The surface this nanobody covers is made of short stretches of helix and the loops beside them, with small polar side chains set among tyrosines and lysines. It belongs to a helix-turn-helix domain protein from Clostridium. Every structure and binding outcome here is a prediction from a modeled complex, not a measurement.

Target: MNKTATFIEVFETIETGSSAVYEDLPENTFAEKIFKLRMLHGLTQRQFAARCGIGYSSVCKYELGYTPSSYNLEKIIDALNLDINYFD

Starting nanobody: QVQLQESGGGLVQPGGSLRLSCAASGDVFSILDVGWYRQSPGKQRELVATIDSDGRTDHVYSVKGRFTISRENAKNAWYLQMNSLKPEDTGVYYCHAFLSDLKESWGQGTQVTVSS

Here is the predicted structure of the unmutated complex.
């Protein structure tokens, strides 16, 4: 058995702070999709808000389960280059 | 605690205008944003518009270009100017504050009726 290679693989995954870890996050709800997107981009809620051109309170609300306006939804889609139907 | 009081609702014809007002009292410095929600009979309450402490606004697409949220910092007051009103805009309009502790406060609501 090659325990050195296994240890290095785990260690490298941890050190990269990998967005690949976040790819397995659930995305069944809008809140889950927003949280996953934010984590995949490595952003705080404030940074995500700034990146998308929306309010910090809006990002907080979305991750608490609030429904977005169509206007803010379009801003998120455009800022992150998502498919127009990503949140359907 | 934050208390919210709405005013300005009423009965108008289609194509008419109304201006809703929301006055806040209490711990007003805890307010992160203020928004307007509405609820039509038999439907769930829905977002209409928000404005945060930086003046950033958000409006749902069904009201974009017709409704404008604004605020008057000196009075701790927020407004919803509603133009080109349609029957589907009928409902109870609620002022809502999202607070720094991630809790919320709601007003009692003001009725808007758009009827031919």
């Amino acid at each position: 058995m090659n325990k050195t290679a296994t240890f290095i693989e785990v260690f490298e995954t941890i050190e990269t702070g990998s967005s690949a870890v976040y790819e397995d996050l659930p995305e069944n709800t809008f809140a889950e999709k927003i949280f996953k997107l934010r984590m995949l981009h490595g952003l705080t809620q404030r940074q995500f808000a700034a990146r998308c051109g929306i309010g910090y309170s809006s990002v907080c609300k979305y991750e608490l389960g609030y429904t977005p306006s169509s206007y803010n939804l379009e801003k998120i889609i455009d800022a992150l280059n998502l498919d127009i139907n990503y949140f359907d | 605690q934050v208390q919210l009081q709405e005013s300005g609702g009423g009965l108008v014809q289609p194509g008419g205008s109304l201006r809703l007002s929301c006055a806040a009292s209490g711990d007003v410095f805890s307010i992160l944003d203020v928004g307007w929600y509405r609820q039509s009979p038999g439907k769930q309450r829905e977002l209409v518009a928000t404005i945060d402490s930086d003046g950033r606004t958000d409006h749902v697409y069904s009201v974009k270009g017709r409704f404008t949220i604004s605020r008057e910092n000196a009075k701790n007051a927020w407004y919803l100017q509603m133009n080109s009103l349609k029957p589907e805009d009928t409902g109870v309009y609620y002022c809502h504050a999202f607070l720094s502790d991630l809790k919320e406060s709601w007003g009692q609501g003001t009725q808007v009726t758009v009827s031919s």

Residues are numbered sequentially along each chain, with no antibody numbering scheme. Each mutant is built on and compared with the parent, the best design so far.

Problem: The binder's D58, in CDR2, hydrogen bonds to the target's S69 and N72 and rests against N72. What does D58E do?

Solution: Predicted binding is stronger, and this mutant becomes the parent. E58 keeps those hydrogen bonds and also reaches the backbone of S69 and packs against that residue. The longer acid may fit better in this setting. Elsewhere, the binder's H96 meets target Y66, while its L47 leaves S69.

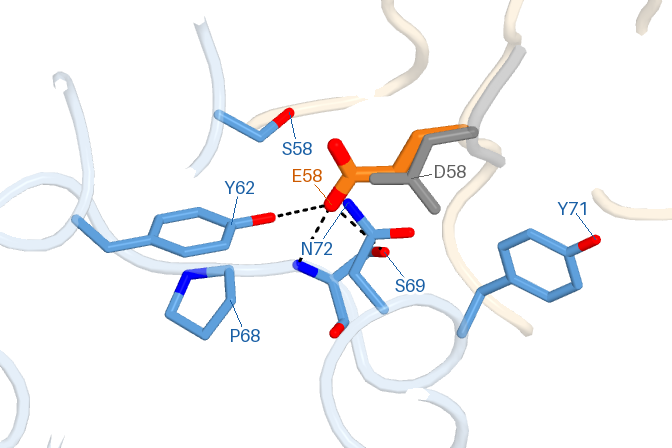
D58E near target S69, Y71 and N72, with the old side chain gray, the new one orange and target residues blue. Throughout, dashed lines are the polar contacts of just the one model drawn; the text goes by what most predictions agree on, which may be fewer bonds.

Problem: In CDR3, the binder's L102 only grazes target L64. How does L102I fare?

Solution: Predicted affinity is far lower, and no reliable pose emerges. So faint a contact does not explain this. Isoleucine branches closer to the backbone, which might disturb the loop.

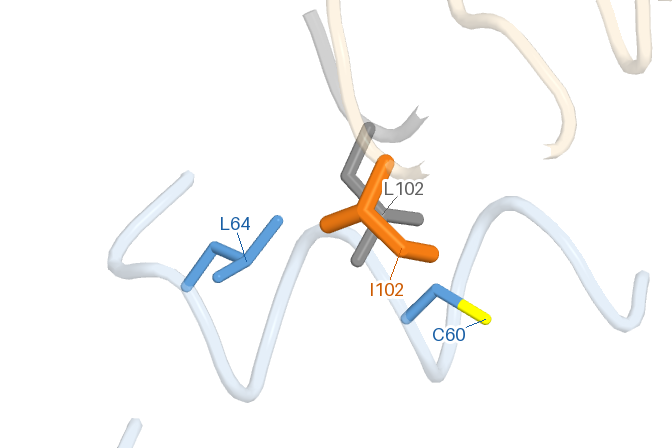
L102I with target C60 and L64.

Problem: In CDR2, the binder's T50 brushes target K61, and its R56 lies against target I54. What follows from T50P+R56Y?

Solution: The calculation strongly disfavors the pair and cannot place the binder with confidence. Proline removes a backbone NH and could distort the strand, but this mutant alone cannot separate the two mutations.

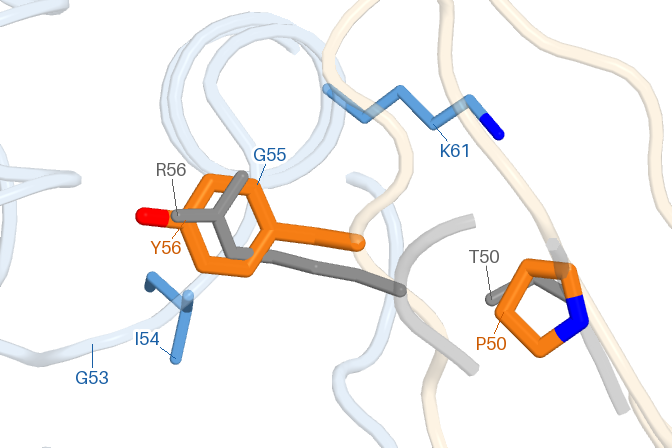
T50P+R56Y with target G53, I54, G55 and K61.

Problem: The binder's H59, also in CDR2, hardly reaches target Y71. What happens with H59W?

Solution: This mutant is expected to be a stronger binder and is carried forward. W59 packs against Y71, and their backbones form a hydrogen bond. The broad ring probably settles this segment against the target. Nearby, binder L47 returns to target S69, binder E58 bonds to target S58, and binder Y61 makes a backbone hydrogen bond with target S70.

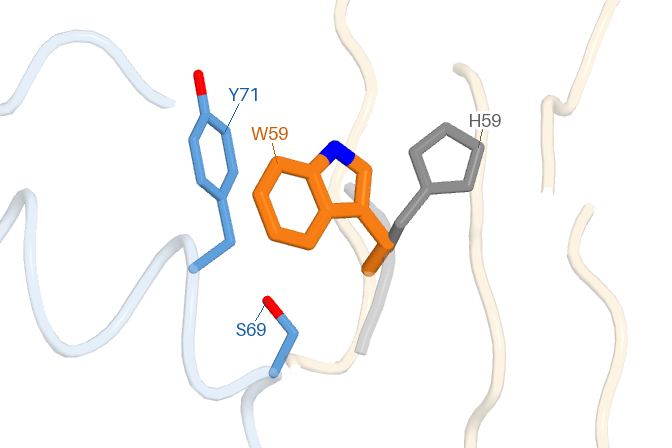
H59W beside target S69 and Y71.

Problem: The binder's E104, in CDR3, hydrogen bonds to target Y66. What is the effect of E104M?

Solution: Predicted binding is weaker. Methionine just skims Y66, and its sulfur is probably a poor replacement for a carboxylate as a partner to the tyrosine hydroxyl.

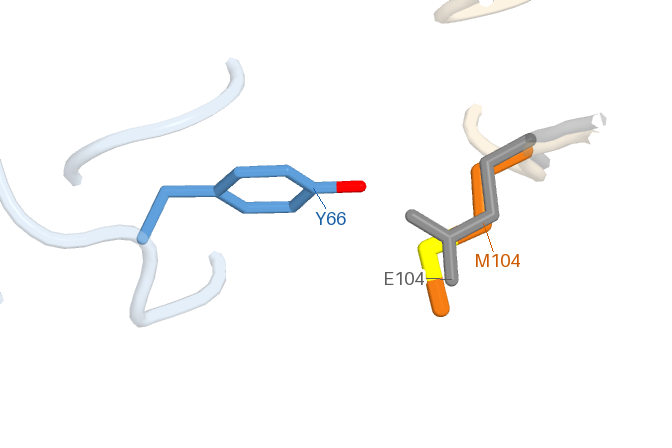
E104M beside target Y66.

Problem: The binder's F98, in CDR3, nestles among target S57, C60, K61, L64 and Y66. How does F98E compare?

Solution: Predicted affinity drops sharply, with no dependable pose. Although a lysine is close, this patch offers plenty of nonpolar surface, which likely suits a ring much better than a charge that must shed its water.

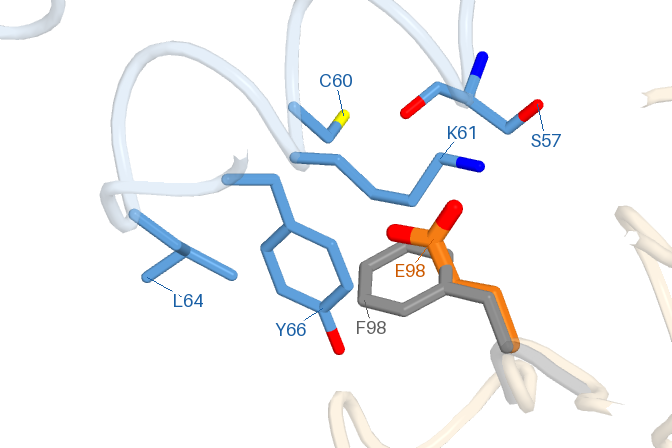
F98E laid onto the parent's pose, with target S57, C60, K61, L64 and Y66.

Problem: The binder's R56 hydrogen bonds to the backbone of target G53 and leans on I54, but sits near the target's similarly charged K75. What does R56G bring?

Solution: It is expected to be a much weaker binder. Glycine makes no lasting contact, and binder L47, Y61 and F98 each give up an interaction. New ones appear, including a salt bridge from binder D54 to target R46, but do not compensate. Losing cover over the target loop, or loosening CDR2, seems to outweigh any relief of repulsion.

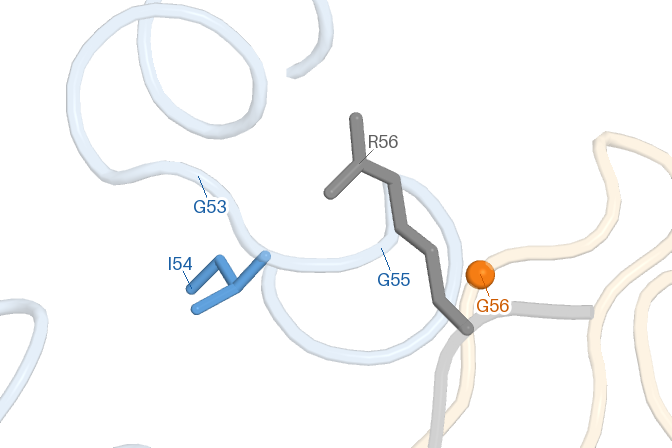
R56G with target G53, I54 and G55.

Problem: With arginine still on that loop in the parent, what does R56Y do by itself?

Solution: Predicted binding is about the same, so the parent stays. The tyrosine lies across target G53, I54 and G55, apparently making up in packing for the lost hydrogen bond. This points to proline as the trouble in T50P+R56Y, although that mutant had a different parent.

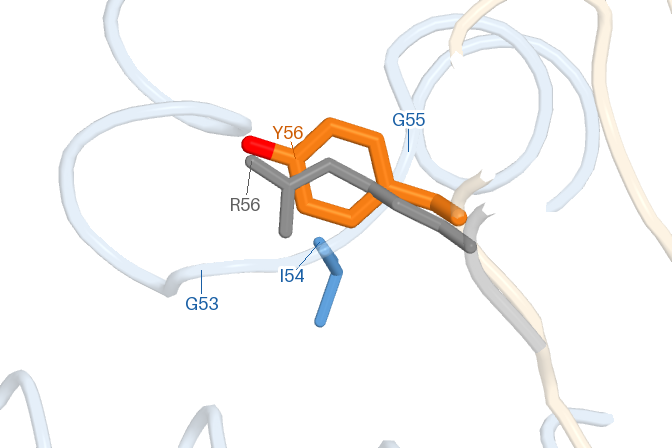
R56Y with target G53, I54 and G55.

Problem: In CDR2, the binder's D52 scarcely meets target G55 and S57. Its E58 hydrogen bonds to target S58, Y62 and N72 and packs against S69 and N72. What comes of D52H+E58D?

Solution: The calculation favors the pair, which becomes the new parent. H52 rests on G55 and hydrogen bonds to target S57 and S58. D58 bonds to S69 and N72 and also packs against Y71. Binder W59 adds a backbone bond with target S70, while binder Y61 leaves Y71.

Histidine may take over the bond to target S58, letting the shorter acid serve where the longer one was preferred before. Neither mutation is tested alone on this parent, so the credit is shared.

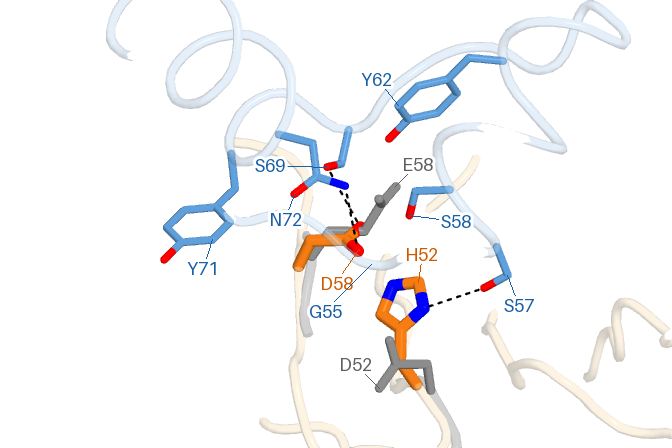
D52H+E58D with target G55, S57, S58, S69 and N72.

Problem: The binder's R56 holds the target loop at G53 and I54, and its F98 covers the patch around target C60 and L64. How does R56M+F98A turn out?

Solution: Predicted binding is far weaker, and the pose is uncertain. Alanine would leave the patch largely bare, which fits the F98E result, though methionine may contribute too.

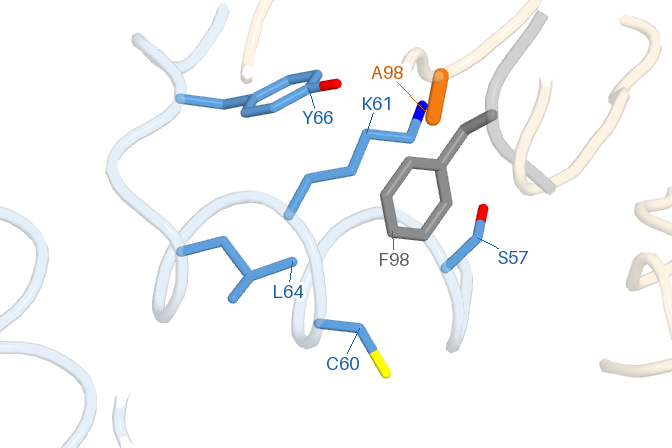
F98A with target S57, C60, K61, L64 and Y66.

Problem: The binder's L32, in CDR1, presses on target S57, while its H96, in CDR3, is only lightly in touch with target Y66. What does L32N+H96N do?

Solution: The calculation disfavors it by a wide margin. Binder N32 only grazes S57, and N96 only grazes target K61. Binder R56 loses its bond to target G53 and L47 leaves S69, although H52 and E104 gain some packing. The smaller polar side chains may shift how the binder sits, with either or both responsible.

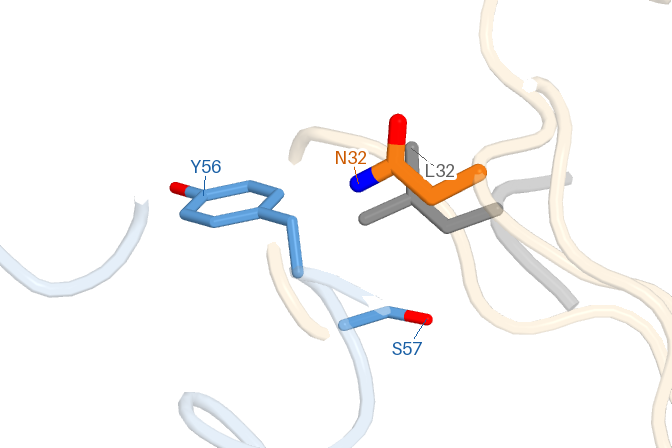
L32N with target Y56 and S57.

Problem: Starting again from binder L32 on target S57 and binder R56 on target G53 and I54, what about L32Q+R56M?

Solution: Predicted affinity is lower. Glutamine makes little contact with S57. Methionine packs against G53 and I54 without the hydrogen bond, and binder W59 loses its backbone bond with target S70. The cost cannot be assigned to one mutation, but it is milder than with R56M+F98A, suggesting that alanine did much of the damage there.

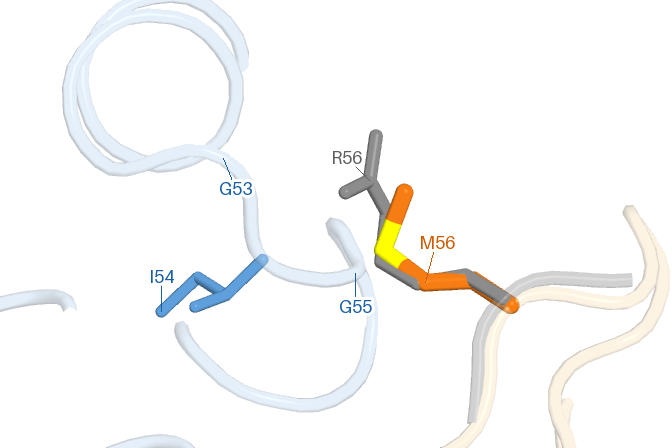
R56M with target G53, I54 and G55.

Problem: The binder's D33, in CDR1, hydrogen bonds to target S57 and forms a salt bridge with target K61. Its W59 packs against target Y71 and pairs with the backbone of S70 and Y71. What is the result of D33E+W59I?

Solution: This mutant is expected to be a far weaker binder, and it finds no convincing pose. The longer acid may overshoot its partners, and isoleucine lacks tryptophan's flat face. Either could account for the loss.

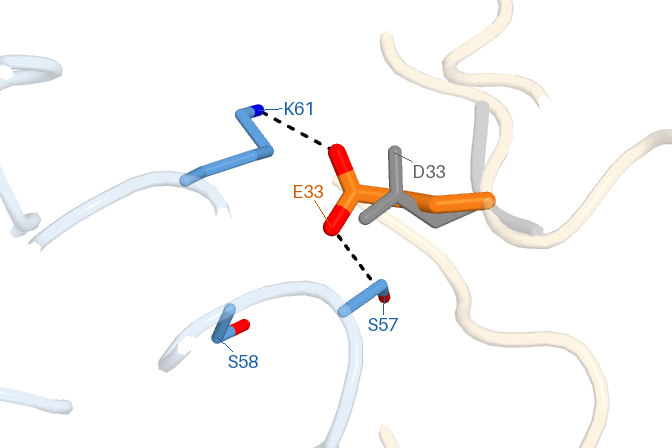
D33E with target S57, S58 and K61.

Problem: The binder's L32 sits against target S57. What happens with its isomer, in L32I?

Solution: Predicted binding is much weaker. Isoleucine barely reaches S57, like asparagine and glutamine before it. Leucine's shape seems to matter beyond its hydrophobicity, though this small contact change hardly explains the size of the drop.

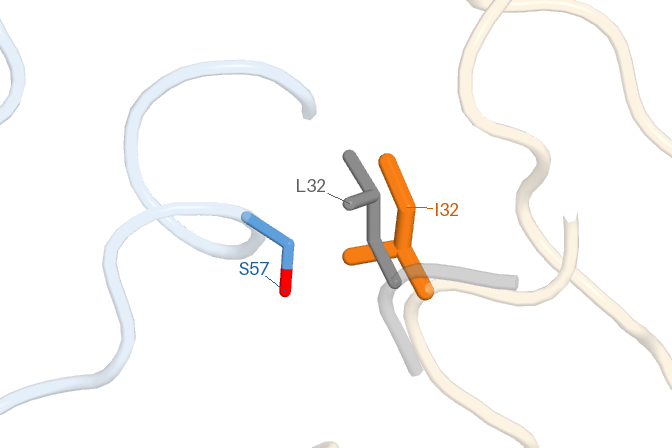
L32I beside target S57.

Problem: The binder's D58 hydrogen bonds to target S69 and N72 and packs against them and Y71. How does D58S do?

Solution: It is heavily disfavored by the calculation, with no trustworthy pose. Both acids have served here, so serine probably lacks the reach and the carboxylate needed to tie these polar groups together.

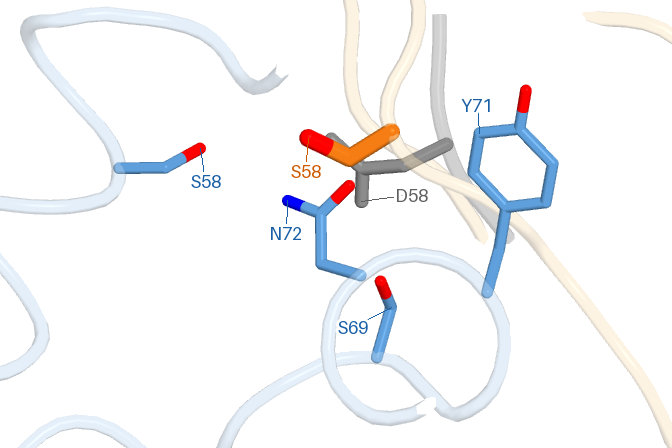
D58S laid onto the parent's pose, with target S58, S69, Y71 and N72.

Problem: The binder's H96 has only a glancing contact with target Y66. What does H96N do alone?

Solution: Predicted affinity is far lower. Asparagine keeps no consistent contact, and binder F98 comes away from Y66, even as binder E104 packs against Y66 and binder Y61 against target Y71. Histidine may help position F98. This mutation could by itself account for the L32N+H96N result.

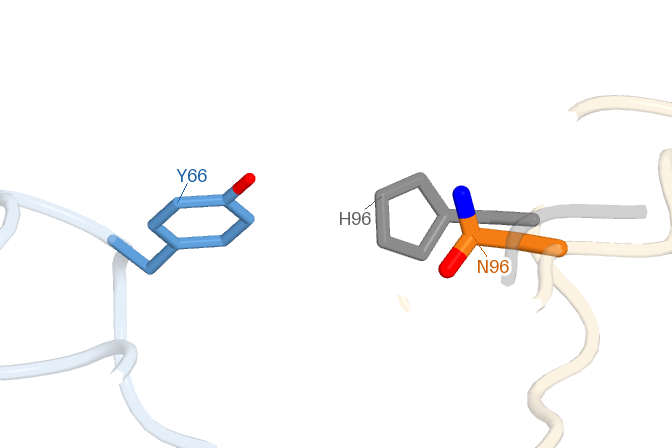
H96N beside target Y66.

Problem: In CDR2, the binder's T50 skims target K61, and its T57 skims target Y71. What comes of T50K+T57W?

Solution: Predicted binding falls steeply, and the binder has no clear placement. Lysine would put a positive charge near K61, and tryptophan may crowd the interface, but their effects cannot be separated.

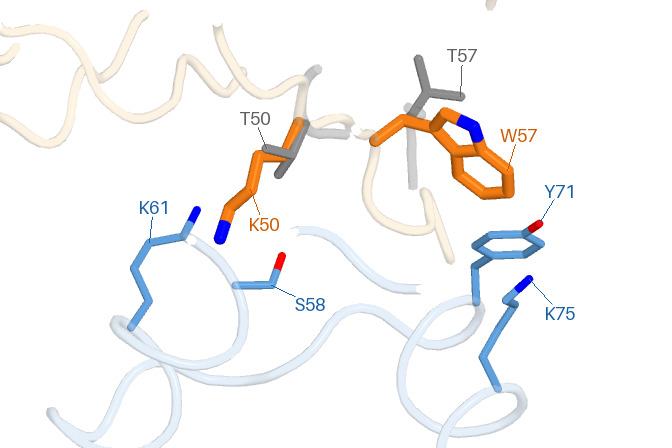
T50K+T57W laid onto the parent's pose, with target S58, K61, Y71 and K75.

The best design overall is D52H+H59W relative to the start, with position 58 back at aspartate. It is expected to be a much stronger binder than the starting nanobody, and its interface is modeled with confidence.

Final nanobody: QVQLQESGGGLVQPGGSLRLSCAASGDVFSILDVGWYRQSPGKQRELVATIHSDGRTDWVYSVKGRFTISRENAKNAWYLQMNSLKPEDTGVYYCHAFLSDLKESWGQGTQVTVSS

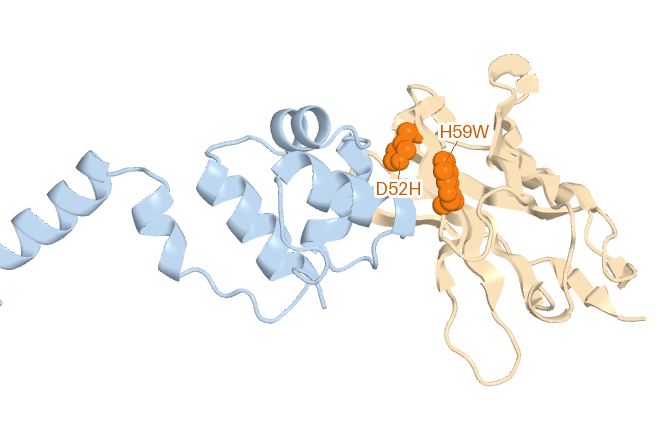
The whole final complex, with the target pale blue, the binder pale orange and the side chains that differ from the start as orange spheres.

What does this target want? The predictions favor a binder with phenylalanine at 98 over the target's C60 and L64 patch, and tryptophan at 59 against target Y71. They favor an acid at binder position 58 for target S69 and N72, with aspartate and H52 together giving the best predicted fit as the histidine engages target S57 and S58. Binder E104 supplies a hydrogen bond to target Y66, and the best design keeps D33 paired with target K61. Binder position 56 appears to need a sizable side chain over the target's G53 loop, with arginine and tyrosine about equal.

The predictions argue against a charge at binder position 98, glycine at 56, serine at 58 and methionine at 104. Proline or lysine at 50 and alanine at 98 are suspect too, though seen only in pairs. Finally, they favor leaving the binder's L32, H96 and L102 alone: their contacts are modest, yet even conservative substitutions bring large losses in predicted binding.